The problem at this site is to cover exposed hydrocarbon on a helical surface while satisfying the charged side chains around it. The target is a four helix bundle protein from Bacteroidota, and on this face leucine, isoleucine and phenylalanine lie among acids, bases and amides that are costly to strip of water.

The target sequence is: MRNYRNYDVWEKAHKLVLFVYREILICFPAAEQRDLMSQMKRAAYSVPLNFVEGCGRNTDKDFAHFLDNSFGSLQELEYTGLLAHDLEYIGNEKYQRLGLIIDEVKAKLINLIKAIRKQ

The binder is an antibody Fv, with its heavy chain (HC) and light chain (LC) each numbered sequentially. It starts as: VH: QVQLVQSGAEVKKPGASVKVSCKGSGYTFTSYYLHWVRQAPGQRLEWIGEISPRTGQPKYNQKFKGRVTLTVDISASTAYMELSSLRSEDTAVYYCARLLRNSKGMAFDIWGQGTLVTVSS VL: DVVMTQSPLSLPVTPGEPASISCRSSQSLDSEYGYILLNWYLQKPGQSPQLLIYGVSNRFSGVPDRFSGSGSGTDFTLKISRVEAEDVGVYYCMQMEHQPPTFGQGTKVEIK

Computed backbone of the complex, before any changes:
Amino acid sequence: MRNYRNYDVWEKAHKLVLFVYREILICFPAAEQRDLMSQMKRAAYSVPLNFVEGCGRNTDKDFAHFLDNSFGSLQELEYTGLLAHDLEYIGNEKYQRLGLIIDEVKAKLINLIKAIRKQ
Amino acid sequence: QVQLVQSGAEVKKPGASVKVSCKGSGYTFTSYYLHWVRQAPGQRLEWIGEISPRTGQPKYNQKFKGRVTLTVDISASTAYMELSSLRSEDTAVYYCARLLRNSKGMAFDIWGQGTLVTVSS
Amino acid sequence: DVVMTQSPLSLPVTPGEPASISCRSSQSLDSEYGYILLNWYLQKPGQSPQLLIYGVSNRFSGVPDRFSGSGSGTDFTLKISRVEAEDVGVYYCMQMEHQPPTFGQGTKVEIK
Repeated sequence: MRNYRNYDVWEKAHKLVLFVYREILICFPAAEQRDLMSQMKRAAYSVPLNFVEGCGRNTDKDFAHFLDNSFGSLQELEYTGLLAHDLEYIGNEKYQRLGLIIDEVKAKLINLIKAIRKQ
Repeated sequence: QVQLVQSGAEVKKPGASVKVSCKGSGYTFTSYYLHWVRQAPGQRLEWIGEISPRTGQPKYNQKFKGRVTLTVDISASTAYMELSSLRSEDTAVYYCARLLRNSKGMAFDIWGQGTLVTVSS
Repeated sequence: DVVMTQSPLSLPVTPGEPASISCRSSQSLDSEYGYILLNWYLQKPGQSPQLLIYGVSNRFSGVPDRFSGSGSGTDFTLKISRVEAEDVGVYYCMQMEHQPPTFGQGTKVEIK
């Protein structure tokens, strides 16, 4: 069992979710509320949620599996961000900032997955 | 070899326009934002704007909005900066630069060789 | 616009000696979302700028380990542990946290 609050990757993932809600979702037109915006919201909060669920698991194998799911959610967030930018819902600055934050969480998740699977 | 190659020096009269090209090679052109920066003689580097080479979506420094147009031609892997209503204060070396973004930050990792634009009567 | 102020503006050095360049921003570059977007460039005589350090302290690929960066908030430093002849040129700091991105006025490093 792990305490998710002890992990820098969780802290960064939480800040990523806050950035999406505070800075990105406000850029969407109302027509997307149940479509692309909803998908992006789910991808965003699933990143730390999958991590937190993994921390509650008893084995390193199960923990690593949930880290894989968390990484998958990051990839979905990255793609939905790209799509939102290509549709001109979000501008260059916010898109580049989103990408920067995603890249940091990716790097931390990859390193943690490698460390867990070496054991 | 990753390169940004710019068009040659230009001499222009006040009120004219100039269009500077920047051709990228050795990398996937659509994967990196391009930025434009200028350096007047004895002055700081000054950011002009940026453009997404995927969408052609630009962002301009407010100081240049209305006079600067940034465009891309993806099939030619080339970006363009057009500056209109030229003044003597626009005499500078103009650079294009590629934006590196990774898990550690953002910065201009590759710069063009620069294009001198001289505005004189 | 965020004003970036470098000191000294001119820095004559003896080869093999250390050098230090200060960069101060008119606003904090600290970010709620974790990054400090402060970069250093070197413009050698007759050349375009080249990236040295990004994200305060990360050396770009191929940059010698005698270059190091540090700082936070409004105060940042570039250090060269042992200056070599190839290090001459003008050093610029740049911030990308606030729009528009802005550069310092430059520090000219030259051999005594």

All structures and outcomes here are computed predictions, untested by experiment. Each candidate is compared with the incumbent, the best design so far.

We begin with HC glutamine 57 to methionine, in CDR-H2. The glutamine rests against target Asn92 and hydrogen bonds to it through its own backbone. The predicted verdict is an equivalent binder, so the starting design stays. Methionine keeps that bond and adds contact with target Glu88 and Gly91, but touching this loop apparently earns little.

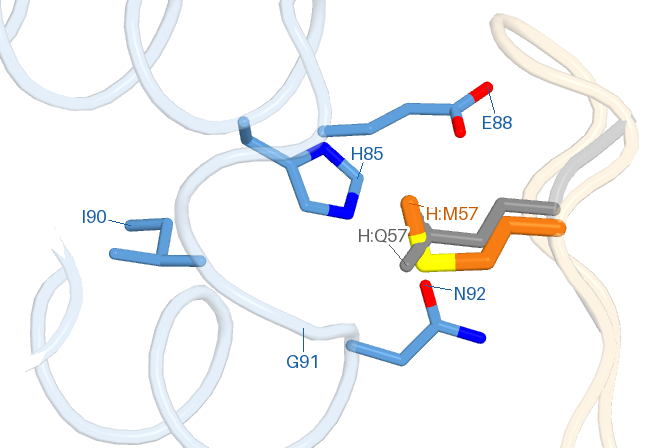
HC glutamine 57 (gray) to methionine (orange), with target His85, Glu88, Ile90, Gly91 and Asn92 in blue. The close-ups each come from a single predicted structure, whose polar contacts are dashed; the text follows the consensus of the predictions, so the two can differ.

Next is LC glutamate 97 to glutamine, in CDR-L3, where the glutamate forms a salt bridge with target Arg97. This is likely a better binder in the model, and it becomes the incumbent. LC Gln97 holds the arginine by a backbone hydrogen bond, and LC Tyr35 now packs against and bonds to it too. Some contacts go, including the salt bridge from HC Lys59 to target Glu93. Perhaps the new arrangement accommodates the arginine without the cost of desolvating a carboxylate.

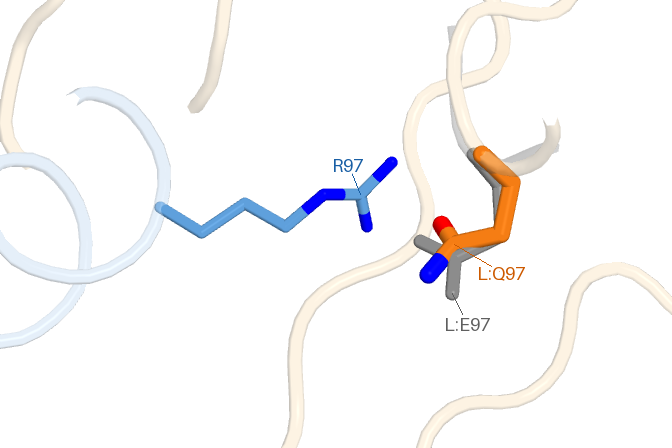
LC glutamate 97 to glutamine, beside target Arg97.

On this background comes HC glutamine 57 to methionine again, with the glutamine still against target Asn92. The predicted effect is that binding gets neither stronger nor weaker, and glutamine stays. Methionine reaches target His85 and Glu88, while the backbone bond, which needs no particular side chain, persists.

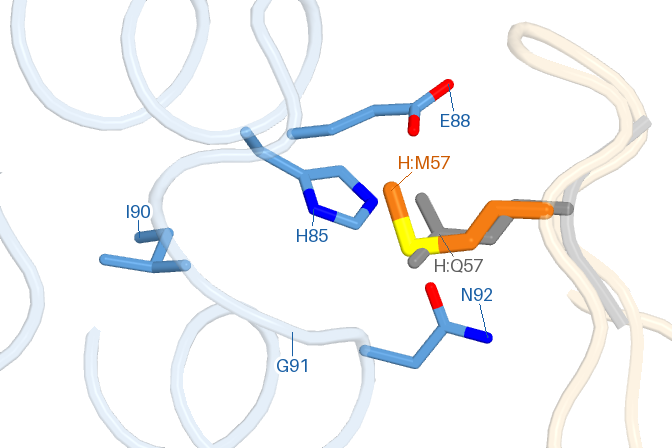
HC glutamine 57 to methionine, near target His85, Glu88 and Asn92.

HC glycine 105 to leucine alters a CDR-H3 residue that only grazes target Leu100. The computed affinity is far lower than the incumbent's, and the replacement is dropped. The model cannot place this candidate reliably, so there are no new contacts to read. The loop may need glycine's flexibility or its small size.

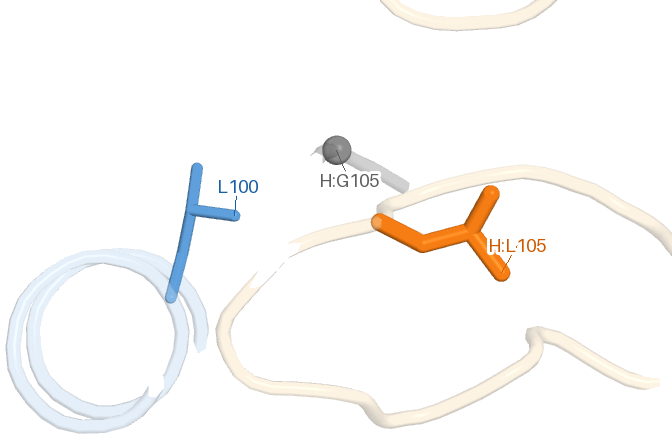
HC glycine 105 to leucine, laid onto the earlier design's pose beside target Leu100.

One residue along is HC methionine 106 to isoleucine. The methionine lies against target Gln96. The modelled verdict is an improved binder, and isoleucine is carried forward. It touches target Gln96, Arg97 and Leu100, suggesting that a compact, branched side chain fits this stretch of helix with less freedom to lose. Nearby, HC Glu50 takes over from HC Tyr33 in hydrogen bonding to target Asn92.

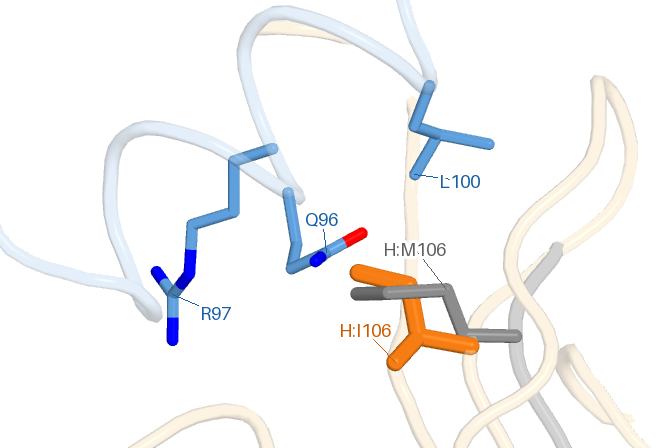
HC methionine 106 to isoleucine, with target Gln96, Arg97 and Leu100.

HC arginine 54 to tyrosine changes the CDR-H2 residue that pairs with target Asp86. The prediction is a far poorer binder than the incumbent, so arginine stays. The tyrosine turns up against target Arg97, Leu100 and Ile101, on another part of the site. I read that as the Fv docking differently once the salt bridge no longer orients it.

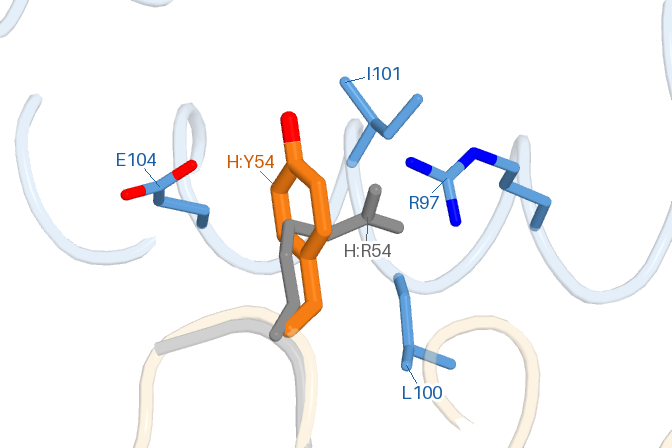
HC arginine 54 to tyrosine, with the old binder laid onto the new pose near target Arg97, Leu100, Ile101 and Glu104.

HC glutamine 57 to methionine returns, now with the glutamine leaning on target Glu88. The expected effect is no real change in binding, and the incumbent stands. Methionine leans on the same residue, which seems indifferent to whether its neighbour is an amide or a thioether.

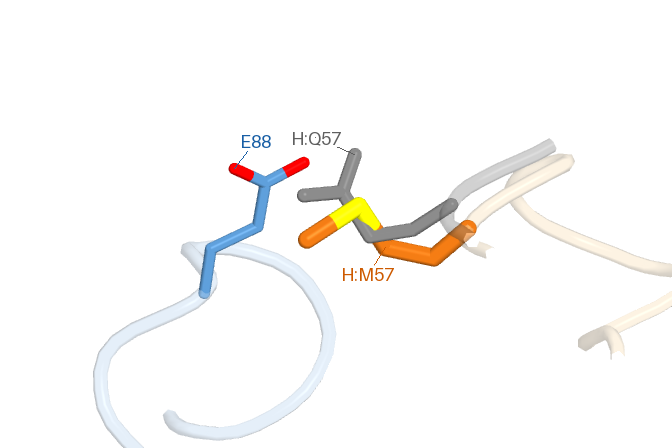
HC glutamine 57 to methionine, beside target Glu88.

The next candidate carries HC arginine 101 to tyrosine, in CDR-H3. The arginine lies along target Gln96, Gly99 and Leu100, hydrogen bonds to Gln96 and forms a salt bridge with Asp103. Predicted affinity comes out much lower, and arginine is retained. Tyrosine manages only packing on Gln96, and HC Ile106 loses target Arg97. A rigid, neutral ring presumably cannot follow the helix or answer the aspartate's charge.

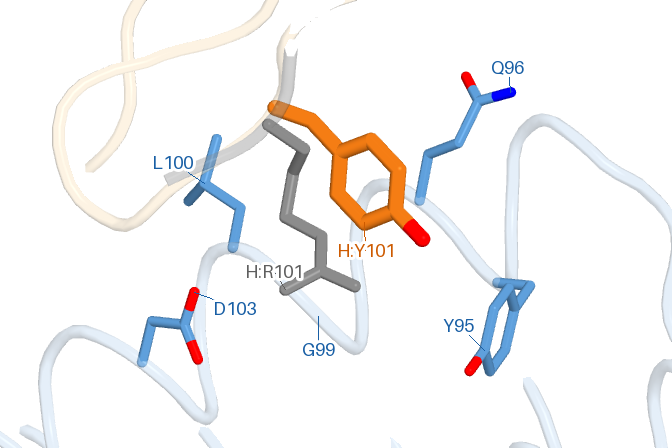
HC arginine 101 to tyrosine, with target Gln96, Gly99, Leu100 and Asp103.

HC arginine 54 to phenylalanine revisits the salt bridge to target Asp86. The computed verdict is an impaired binder, which is set aside. The ring scarcely reaches the aspartate. With both aromatics falling short, positive charge is probably what this position contributes.

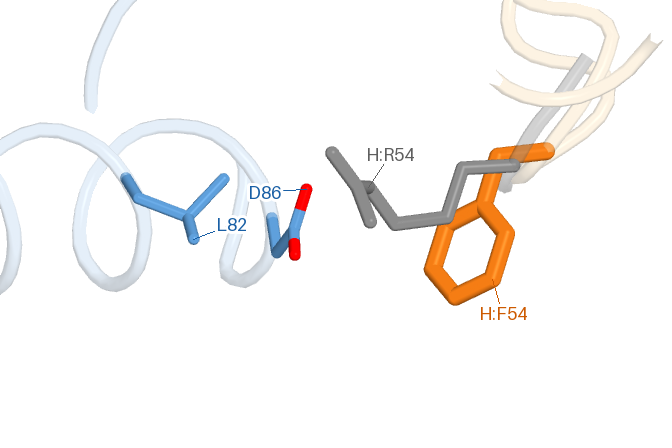
HC arginine 54 to phenylalanine, near target Leu82 and Asp86.

HC isoleucine 106 to tryptophan changes the residue seated on target Gln96, Arg97 and Leu100. The model makes this a much poorer binder, so isoleucine remains. Tryptophan keeps Gln96 and Arg97 but misses Leu100, and HC Leu99 comes off target Gln96. The indole is probably too bulky to let the loop settle.

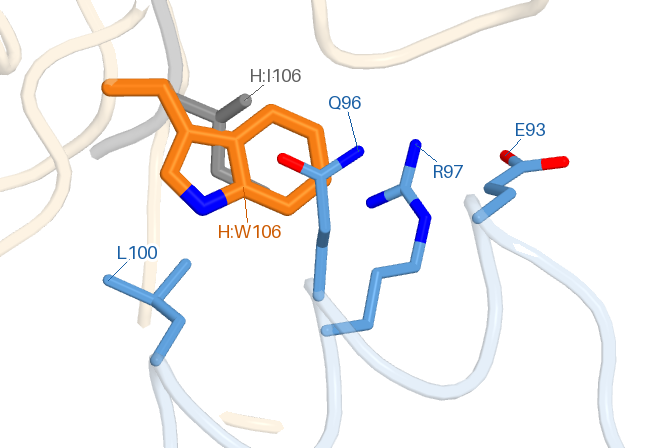
HC isoleucine 106 to tryptophan, with target Glu93, Gln96, Arg97 and Leu100.

In CDR-H1 we have HC tyrosine 33 to aspartate. The tyrosine contacts target His85 and Asn92, hydrogen bonding to the histidine. The predicted effect is that binding gets stronger, and this candidate becomes the incumbent. Aspartate bonds to target Gln96 instead. HC Arg54 gains target Leu82, HC Thr55 gains His85, and the HC Gln57 backbone recovers Asn92 as HC Glu50 lets it go. The shorter side chain may let CDR-H2 sit closer, besides supplying its own bond.

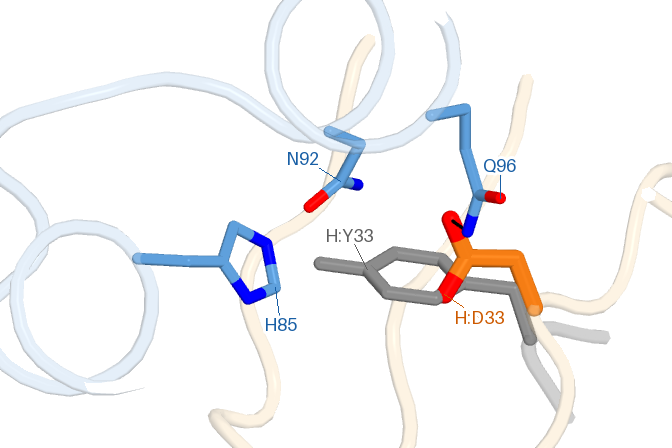
HC tyrosine 33 to aspartate, with target His85, Asn92 and Gln96.

HC glutamine 57 to arginine follows, where the glutamine now offers just its backbone bond to target Asn92. Modelled affinity is about the same, and glutamine is kept. Arginine preserves that bond, touches target Glu88 and bonds to the backbone of Ile90, but HC Thr55 leaves target His85 and Asp86. The gains and losses may cancel.

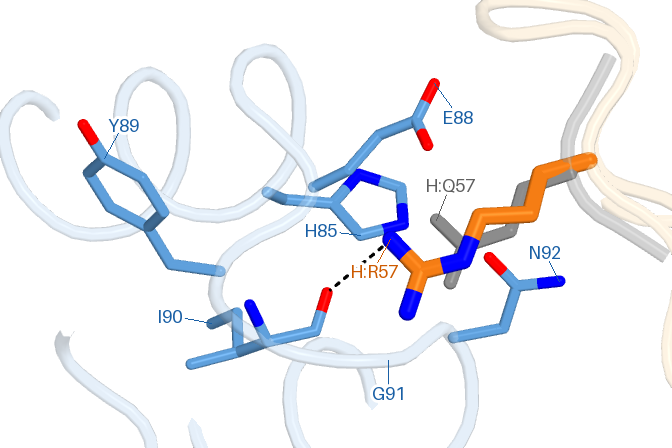
HC glutamine 57 to arginine, near target His85, Glu88, Ile90 and Asn92.

HC arginine 101 to histidine replaces the side chain spanning target Gln96 to Asp103. The predicted verdict is a severely impaired binder, and the incumbent holds. No dependable pose emerges to explain it, though histidine, shorter and mostly neutral, would be unlikely to sustain the salt bridge.

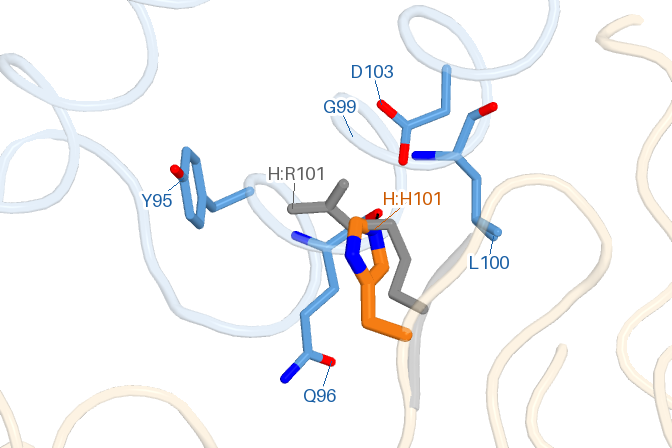
HC arginine 101 to histidine, with target Gln96, Gly99, Leu100 and Asp103.

Then comes HC glutamine 57 to leucine, at the residue whose backbone bonds to target Asn92. It is predicted to be on par with the incumbent and is not adopted. The same bond survives, consistent with the main chain doing the work here.

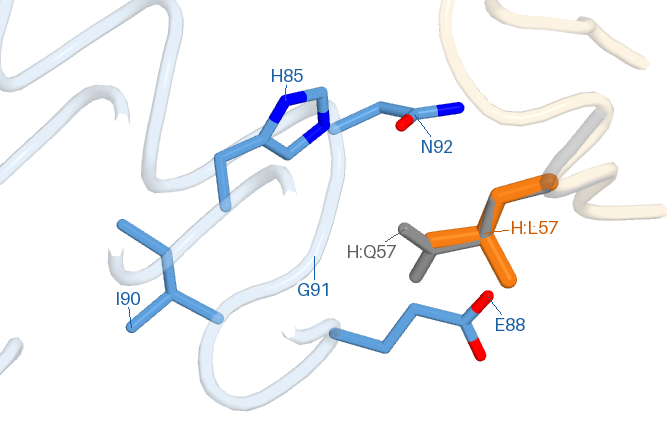
HC glutamine 57 to leucine, near target His85, Glu88 and Asn92.

HC arginine 101 to serine again changes the partner of target Gln96, Gly99, Leu100 and Asp103. The expected effect is that binding gets far weaker, so arginine stays. Serine merely brushes Gln96, and CDR-H2 loses contacts with target Leu82 and His85. Since small and aromatic replacements both fail, the position seems to need reach and charge together.

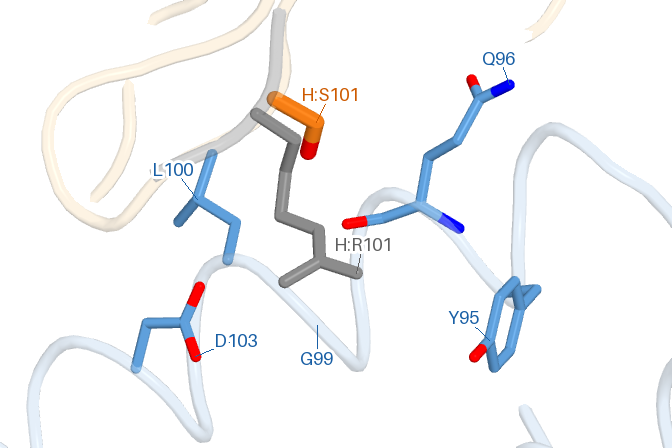
HC arginine 101 to serine, with target Gln96, Gly99, Leu100 and Asp103.

LC tyrosine 33 to asparagine is in CDR-L1, where the tyrosine covers target Leu18, Phe19 and Glu23 and hydrogen bonds to that glutamate. Computed affinity is far below the incumbent's, and tyrosine is retained. Asparagine finds no lasting contact, the pose shifts, and both HC Ile106 and LC Tyr35 lose target Arg97. The ring probably anchors this edge of the Fv on a hydrophobic patch that a short amide cannot cover.

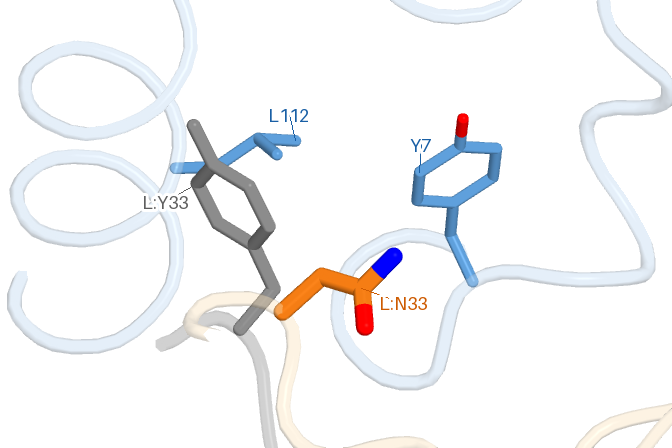
LC tyrosine 33 to asparagine, with the old binder laid onto the new pose and target Tyr7 and Leu112 drawn.

The best design combines LC glutamate 97 to glutamine, HC methionine 106 to isoleucine and HC tyrosine 33 to aspartate. It is predicted to bind far better than the starting design, with a confidently modelled interface.

Its sequence is: VH: QVQLVQSGAEVKKPGASVKVSCKGSGYTFTSYDLHWVRQAPGQRLEWIGEISPRTGQPKYNQKFKGRVTLTVDISASTAYMELSSLRSEDTAVYYCARLLRNSKGIAFDIWGQGTLVTVSS VL: DVVMTQSPLSLPVTPGEPASISCRSSQSLDSEYGYILLNWYLQKPGQSPQLLIYGVSNRFSGVPDRFSGSGSGTDFTLKISRVEAEDVGVYYCMQMQHQPPTFGQGTKVEIK

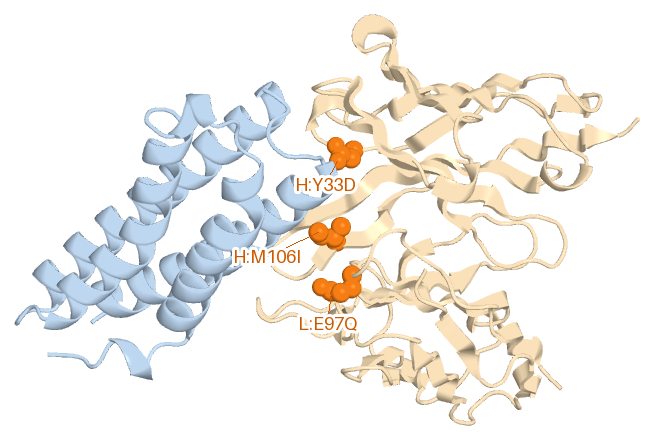
The whole final complex, with the target pale blue, the binder pale orange and the side chains that differ from the start as orange spheres.

The predictions favor a binder built around the target helix running from Gln96 to Asp103. They call for arginine at HC 101 to lie along it and reach Asp103, a compact, branched hydrophobe at HC 106 to meet Leu100, and aspartate over tyrosine at HC 33 to bond to Gln96. Opposite target Arg97 they prefer glutamine to glutamate at LC 97, so a salt bridge is not automatically the best option. At the flanks they favor arginine at HC 54 for target Asp86 and tyrosine at LC 33 for target Leu18, Phe19 and Glu23.

In these models the things to avoid are aromatics in place of either arginine, short polar residues at HC 101 or LC 33, and added bulk at HC 105 or 106. HC 57 accepts every side chain tried, and extra contacts there bring no predicted gain.